# Nanobody design against a HIRAN domain-containing protein

The target is a HIRAN domain-containing protein from Alphaproteobacteria, and the binder is a 118-residue nanobody, numbered sequentially. Nothing here has been made or tested; all structures and binding effects are computed.

Target sequence: MLPQGPAPIKRRGLLAGLAGLAGGLIAPRATQAAAAPSAPILLLESQVAGTAYYDAGKLLKGLSPGQRLTLRRQPDNRHDGLAIEVLVPDAGKLGYVPRIHNQPLARLMDAGKVLHAEVLALTPQEWEKVRIQVWMAG

Starting design: QVQLQESGGGLVQAGGSLRLSCAGSGRSLSDYAMAWFRQAPGKEREFVSSISDNGKYIVYRDSVKGRFTIARDNAANAVYLQMNSLKPEDTAVYYCAAKLPLSTEKYWGQGTQVTVSS

In silico complex, binder last:
């Protein structure tokens, strides 16, 4: 089950917990696992770099905002050992997370964290044709 | 830093042709992806065409496809835009741009005016 993309989840500041909540505090929150937030953590909103080098034009016709993408580390990239590929599952490569942004994300992925990405916007009148957001589960 | 200077603009009749040049200095263009953009009065700057650093991947906006041709000449440190079958709607200031392939940061020229008369 894939976590949802970043959406504000306002309920974490609430005292909600138990049935019969209309005006009462029933269970103490001190016994709960307070360290695990359920909201996704937004890490980056960015254009995808290098879309002109791949069949992004054909891929763009099949993309829509909210569509999931896959991030893949490419440590053997000749130009950047921190490179992170942006892929459309079962379809192809769009490009890369831009170099200016990729170091923290690459370090998280190399440490075993699963990062998620999705299309934020399509910008066909720009050189960079796709904007994405990247998050991790809380 | 790479510096870019466009030339070759001017006034031309509809149906005519122009060839724009973009000369690079300070750095070799061979490491950069290159593009042409244009901006008509009162409009946002828009992408026209791009060519990858190795010349293998070329993109055109739909409205110029078949009429415009981008090319690069690394020995001359230059990029060109051949514009054929020009229309009044092609009237704009044309800008050359460079970026490293895995970057989104762009370096811009000063622009050259193209005016297509009816």
């Amino acid at each position: 089950m894939l976590p949802q993309g970043p959406a504000p989840i306002k309920r974490r500041g609430l005292l909600a917990g138990l049935a019969g909540l209309a005006g009462g505090l029933i269970a103490p929150r001190a016994t709960q696992a307070a360290a695990a937030p359920s909201a996704p953590i937004l890490l980056l909103e960015s254009q995808v770099a290098g879309t002109a080098y791949y069949d992004a034009g054909k891929l763009l016709k099949g993309l829509s905002p909210g569509q999931r993408l896959t991030l893949r580390r490419q440590p053997d990239n000749r130009h950047d050992g921190l490179a992170i590929e942006v892929l459309v599952p079962d379809a192809g490569k769009l490009g890369y997370v831009p170099r200016i942004h990729n170091q923290p994300l690459a370090r998280l992925m190399d440490a075993g964290k699963v990062l998620h990405a999705e299309v934020l916007a399509l910008t066909p009148q720009e050189w960079e044709k796709v904007r994405i957001q990247v998050w991790m589960a809380g | 830093q790479v510096q870019l200077q466009e030339s070759g603009g001017g006034l031309v009749q509809a149906g005519g042709s122009l060839r724009l040049s973009c000369a690079g200095s300070g750095r070799s263009l061979s490491d950069y992806a290159m593009a042409w953009f244009r901006q008509a009065p009162g409009k946002e700057r828009e992408f026209v065409s791009s060519i990858s650093d190795n010349g293998k991947y070329i993109v055109y906006r739909d409205s110029v496809k078949g009429r415009f041709t981008i090319a690069r000449d690394n020995a001359a440190n230059a990029v060109y835009l051949q514009m054929n079958s020009l229309k009044p709607e092609d009237t704009a200031v044309y800008y050359c741009a460079a970026k490293l392939p895995l970057s989104t940061e762009k370096y811009w020229g000063q622009g050259t005016q193209v005016t297509v008369s009816s």

The starting nanobody gathers around two target rings, Tyr53 and Trp127, using its CDR loops and framework residues Phe37 and Phe47. In CDR3, Lys99 and Lys106 form salt bridges with target Glu128. Each step alters the working design, the best so far, and is compared with it.

## 1. L102S

As a variant of the working design, L102S is predicted to be a weaker binder. Like leucine, serine at this CDR3 position touches target Tyr96 and keeps a backbone hydrogen bond with target Arg99. It also touches Arg99, but probably buries less nonpolar surface. Leu102 stays.

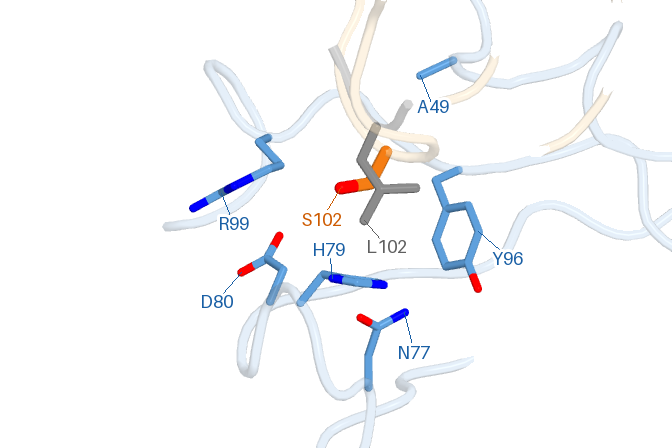
L102S near target Tyr96 and Arg99, with the old side chain gray, the new one orange and target residues blue. The close-ups each come from a single predicted structure, whose polar contacts are dashed; only those that persist from model to model count as bonds in the text.

## 2. S52I and K99L

Next to the working design, the S52I/K99L variant is predicted to bind far worse. CDR2 Ile52 meets target Tyr53 as serine did. CDR3 Leu99 touches target Tyr53 and Trp127 but cannot pair with Glu128. Binder Lys106 also loses its salt bridge, and Phe47 and Ser50 leave Trp127. Neither swap can be blamed alone, and both are dropped.

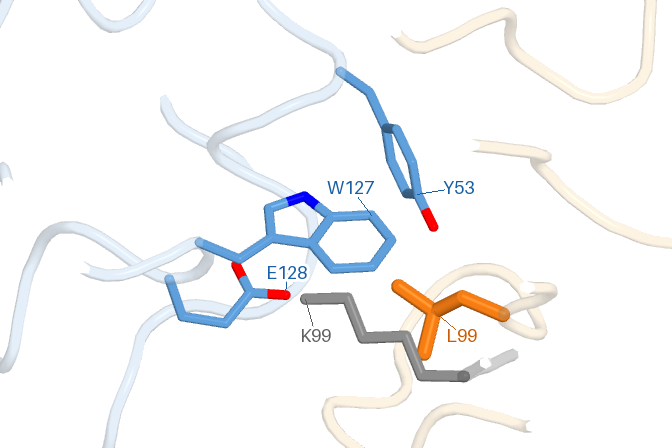
K99L with target Tyr53, Trp127 and Glu128.

## 3. A97L

Following A97L, the binder is expected to hold the target far less tightly. Ala97, at the base of CDR3, only grazes target Trp127, and the leucine variant yields no reliable placement. There may be too little room beside the ring, so alanine stays.

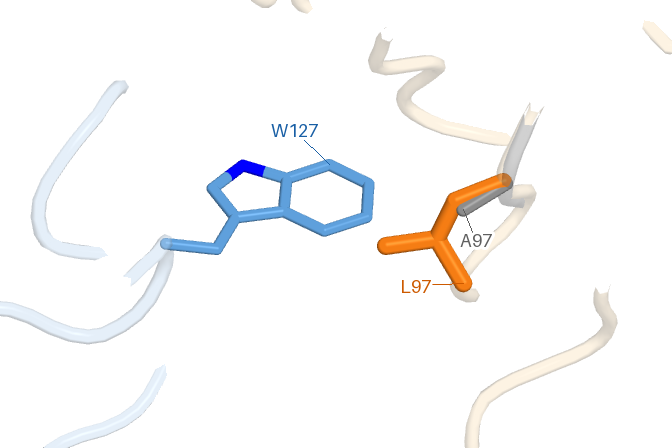
A97L near target Trp127, with the variant laid onto the earlier design's pose.

## 4. D53R

Following D53R, the modelled complex shows impaired binding. Arginine in CDR2 retains aspartate's hydrogen bond and contact with target Tyr53. However, binder Ala33 and Pro101 lose their packing against that ring, and Val59 leaves target Ala52. The long, positive side chain may unsettle its neighbours. Asp53 stays.

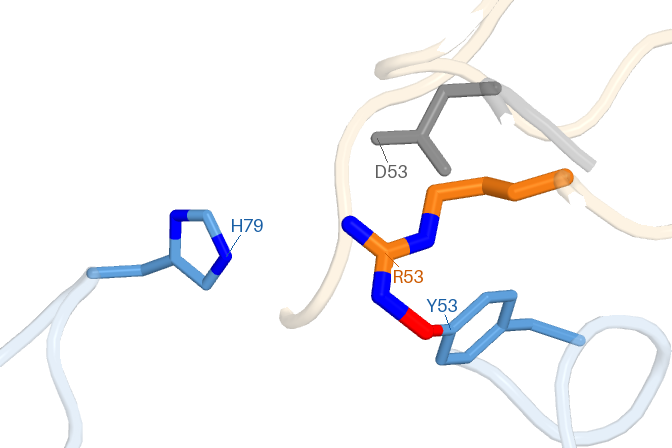
D53R with target Tyr53 and His79.

## 5. V59I

The predicted outcome of V59I for target engagement is essentially no change. Both side chains rest against target Ala52 from CDR2. Binder Phe47 gains contact with target Lys129, and Ala97 with Trp127, without evident benefit. Valine is retained.

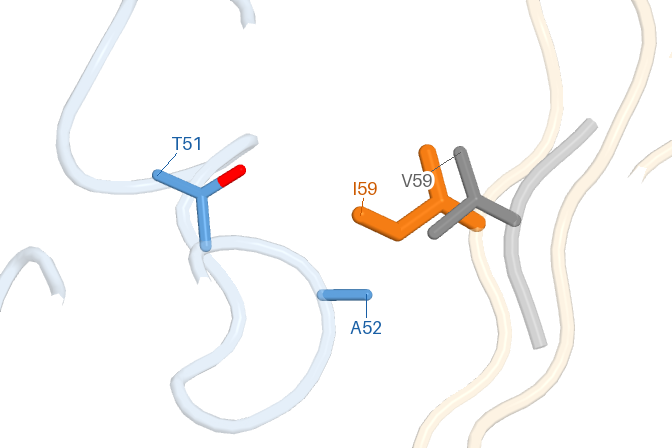
V59I with target Thr51 and Ala52.

## 6. V59Y

As a variant of the working design, V59Y is predicted to be a stronger binder. Where valine touches target Ala52, tyrosine reaches Lys129 and hydrogen-bonds to the backbone of target Tyr54, Ala56 and Gly57. Binder Tyr57 gains contact with target Tyr54 and Asp55, though a few contacts elsewhere lapse. Reach and a hydroxyl probably supply what isoleucine could not. V59Y is carried forward.

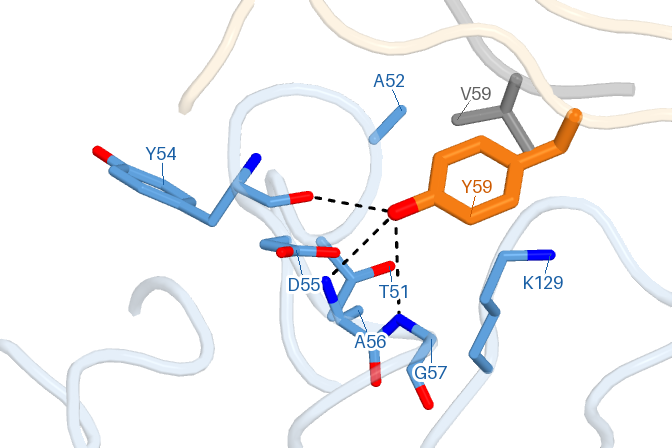
V59Y with target Ala52, Tyr54, Ala56, Gly57 and Lys129.

## 7. P101E and T104I

Next to the working design, the P101E/T104I variant is predicted to bind better. Glu101 keeps proline's backbone bond with target Gly50 and its contact with Tyr53. It adds hydrogen bonds to target Tyr53, through its own backbone, and to Tyr54, while also touching Tyr96. Ile104 extends threonine's contacts with target Ala49 and Glu128 to nonpolar Pro98 and Ile100. This step cannot separate the two CDR3 swaps, and both are kept.

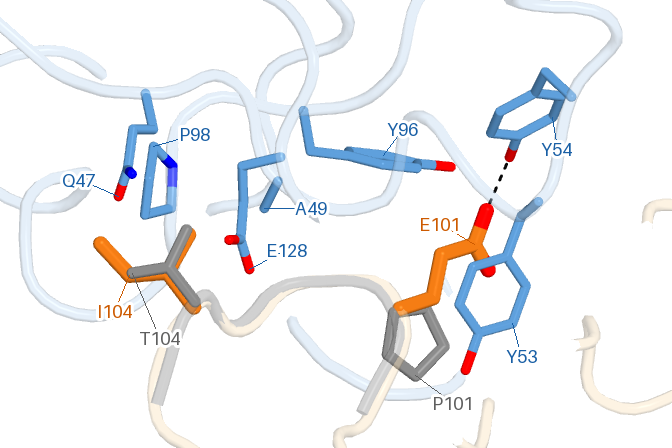
P101E and T104I with target Ala49, Tyr53, Tyr54, Tyr96, Pro98 and Glu128.

## 8. I104K

Following I104K, the binder is expected to hold the target far less tightly. Lysine keeps contact with target Pro98 and reaches Gln47, but gives up Ala49, Ile100 and Glu128. Framework Arg61 also loses its bond to the target Gln125 backbone. A long, charged chain seems ill suited to this largely nonpolar patch. Ile104 stays.

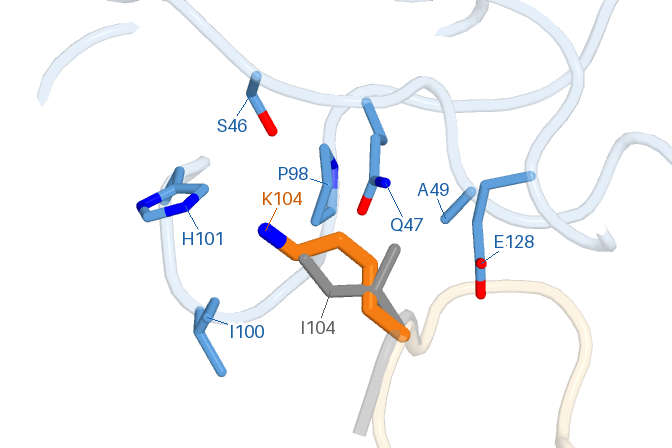
I104K with target Gln47, Ala49, Pro98, Ile100 and Glu128.

## 9. K99G

Following K99G, the modelled complex shows improved binding. Glycine keeps the backbone hydrogen bond to target Tyr53 while surrendering lysine's Trp127 contact and Glu128 salt bridge. The contacts do not explain the gain; glycine may relieve crowding or let CDR3 bend more comfortably. The missing Lys99 bridge alone therefore seems an unlikely cause of the loss in step 2. K99G is carried forward.

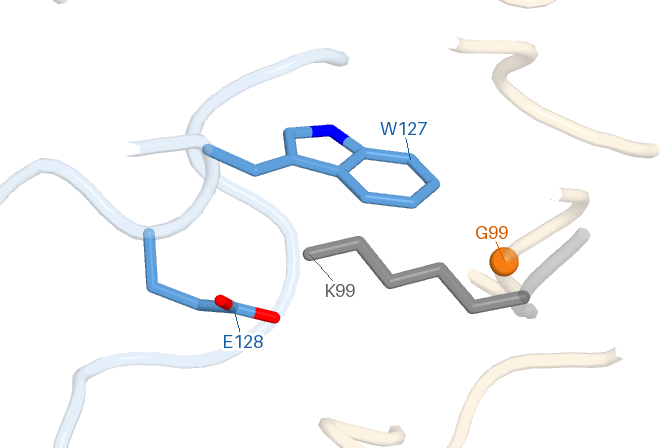
K99G with target Trp127 and Glu128.

## 10. D53E and Y57G

The predicted outcome of D53E with Y57G is a large loss. Glu53 touches target Tyr53 as aspartate did. Tyr57 lies against target Tyr53, Tyr54 and Asp55, whereas glycine merely brushes Ala52 and Asp55. Removing the ring is the likelier cause, though it is not isolated. Both CDR2 swaps are dropped.

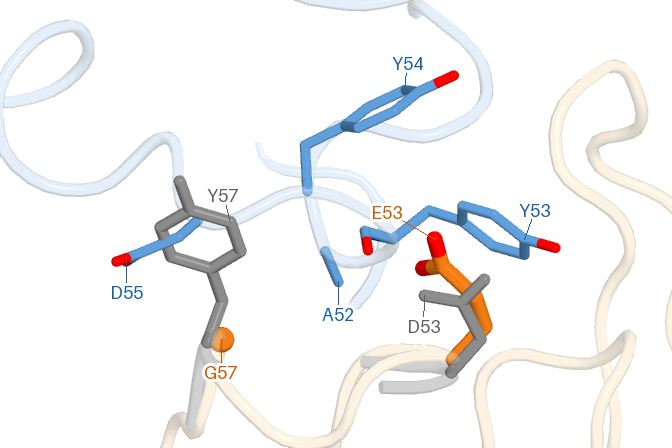
Y57G and D53E with target Ala52, Tyr53, Tyr54 and Asp55.

## 11. D31A

As a variant of the working design, D31A is predicted to be about equally effective. This CDR1 position hydrogen-bonds to target Tyr53 through its backbone, which alanine does too. Asp31 is retained.

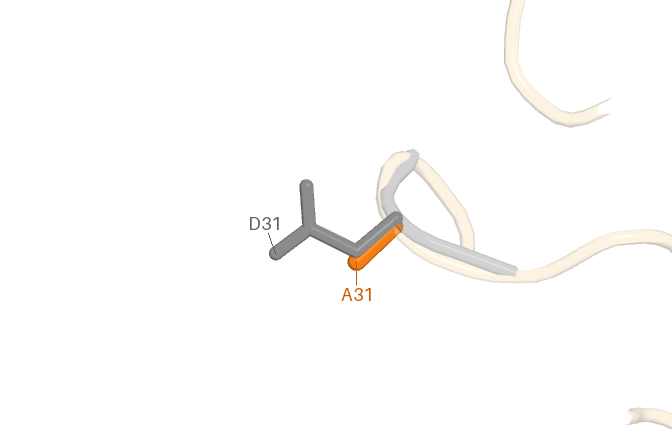
D31A, with no target residue close enough to be drawn.

## 12. S50Y

Next to the working design, the S50Y variant is predicted to bind far worse. CDR2 Ser50 touches target Trp127; tyrosine adds Ala52 and Tyr53, including a bond to the Tyr53 backbone. But binder Asp31 and Ala33 lose their backbone bonds to Tyr53, and Tyr57 leaves target Tyr54. The extra bulk probably displaces this target segment. Ser50 stays.

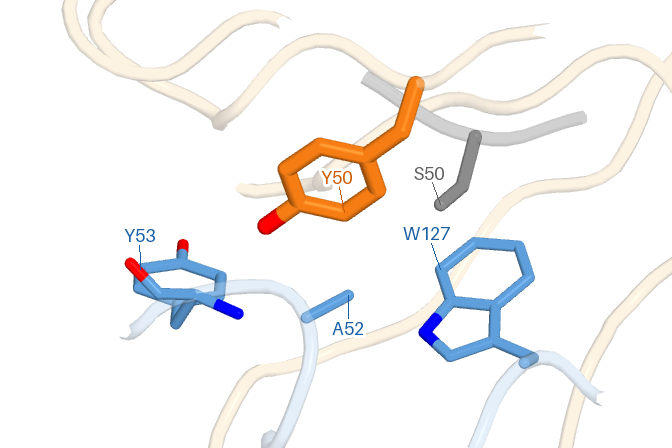
S50Y with target Ala52, Tyr53 and Trp127.

## 13. A33W and I104L

Following A33W and I104L, the binder is expected to hold the target far less tightly. CDR1 Trp33 adds contact with target Ala52 but lacks alanine's backbone bond to Tyr53, and binder Asp31 loses its bond as well. Leu104 trades target Ile100 for Gln47. Crowding by tryptophan is plausible, but either swap could contribute. Neither is kept.

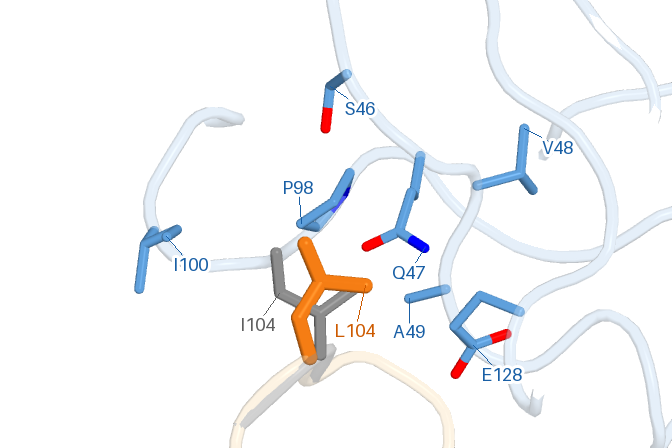
I104L with target Gln47, Ala49, Pro98, Ile100 and Glu128.

## 14. S52L and Y57K

Following S52L and Y57K, the modelled complex shows severely impaired binding. Leu52 presses against target Tyr53, which serine only skims, while Lys57 keeps none of tyrosine's contacts steadily. The backbone bonds from binder Asp31 and Ala33 to Tyr53 disappear. Added bulk and the missing ring may both matter, and both swaps are dropped.

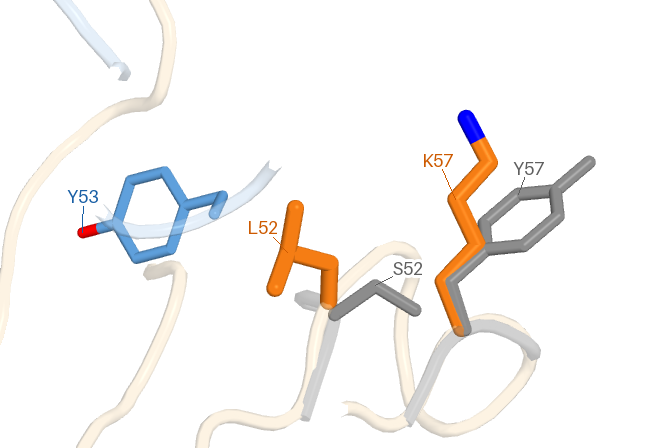
Y57K and S52L near target Tyr53, with the old binder laid onto the new pose.

## 15. I104T

The predicted outcome of I104T is little or no change. Threonine keeps target Ala49, Pro98 and Glu128 but loses Ile100, and binder Glu101 loses its backbone bond to target Tyr53. Either compact, branched residue seems to fit. This hints that P101E drove step 7, although position 99 has changed since. Ile104 is retained.

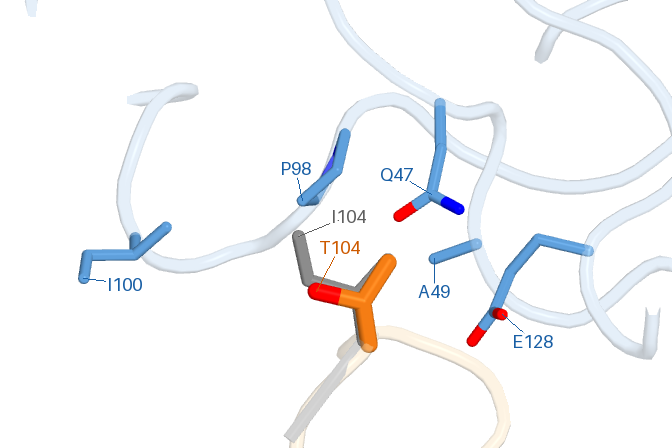
I104T with target Ala49, Pro98, Ile100 and Glu128.

## 16. D31G

As a variant of the working design, D31G is predicted to bind about equally well. The backbone bond to target Tyr53 survives, as with alanine, suggesting that the side chain contributes little. Asp31 is retained.

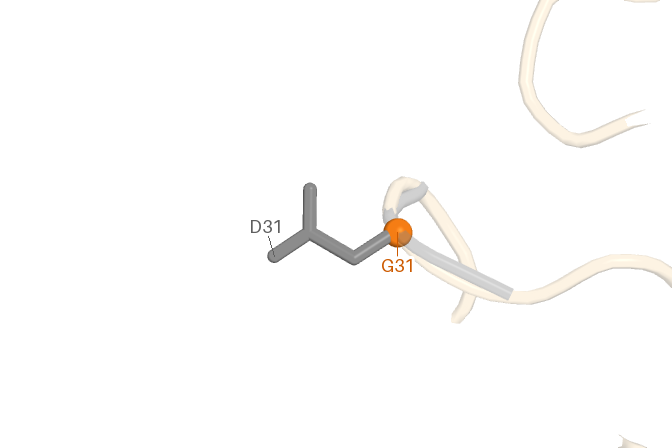
D31G, with no target residue near enough to be shown.

## 17. A35L and Y57E

Next to the working design, the A35L/Y57E variant is predicted to bind far worse. CDR1 Leu35 extends alanine's contact with target Trp127 to Ala52 and Tyr53, while Glu57 makes no lasting contact. Binder Asp31 and Ala33 again lose their bonds to Tyr53. Crowding at 35 and loss of the ring at 57 cannot be told apart. Neither swap is kept.

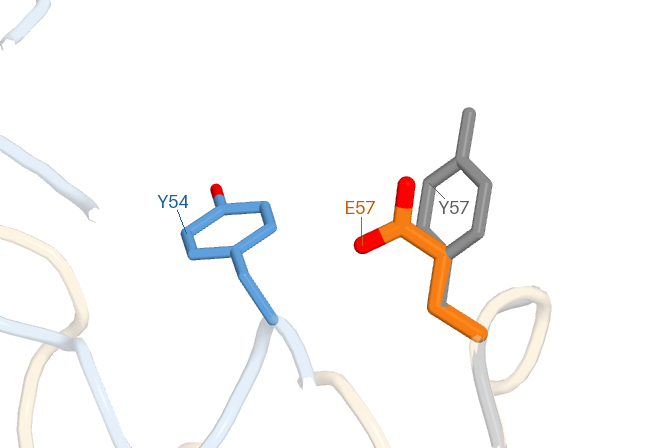
Y57E near target Tyr54, with the old binder laid onto the new pose.

## 18. L100R

Following L100R, the binder is expected to hold the target about as tightly as the working design. Both side chains at this CDR3 position only graze target Tyr53, which probably explains the tolerance for charge. Leu100 is retained.

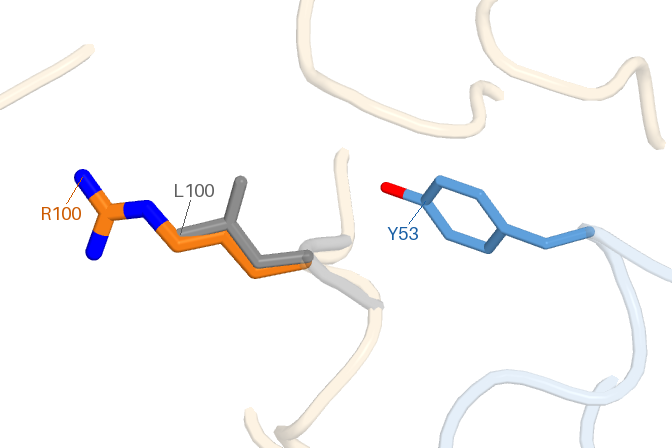
L100R near target Tyr53.

## The final design

The best design comes from step 9 and carries V59Y, K99G, P101E and T104I. It is predicted to bind far better than the start, with a confidently modelled interface.

Final sequence: QVQLQESGGGLVQAGGSLRLSCAGSGRSLSDYAMAWFRQAPGKEREFVSSISDNGKYIYYRDSVKGRFTIARDNAANAVYLQMNSLKPEDTAVYYCAAGLELSIEKYWGQGTQVTVSS

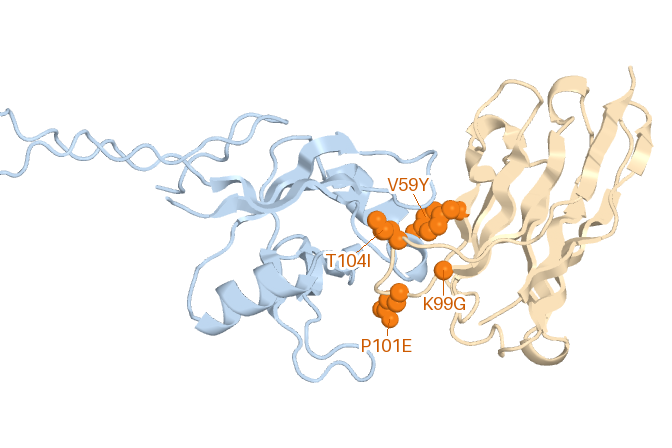
The final complex, with the target pale blue, the binder pale orange and side chains that differ from the start as orange spheres.

## What this target wants

The predictions favor a close, uncrowded fit around target Tyr53 and Trp127. Binder backbone at 31, 33, 99 and 101 hydrogen-bonds to Tyr53, while Phe37, Phe47 and Lys106 flank Trp127, with Lys106 also pairing with target Glu128. Small residues are favored at binder positions 50 and 97, and glycine at 99. The same probably holds for small residues at 33, 35 and 52, though these were enlarged only in paired swaps.

Farther out, the predictions favor Tyr59 for reaching the target backbone at Tyr54, Ala56 and Gly57, and probably Glu101 for bonding to Tyr54. Binder Tyr57 also appears valuable, since every pair that removes it fares far worse. Leucine is preferred to serine at 102, and isoleucine or threonine suits 104. Positions 31 and 100 tolerate the swaps tried.

The predictions argue against arginine at binder position 53, lysine at 104, and added bulk that gains contacts at the expense of the backbone bonds to target Tyr53.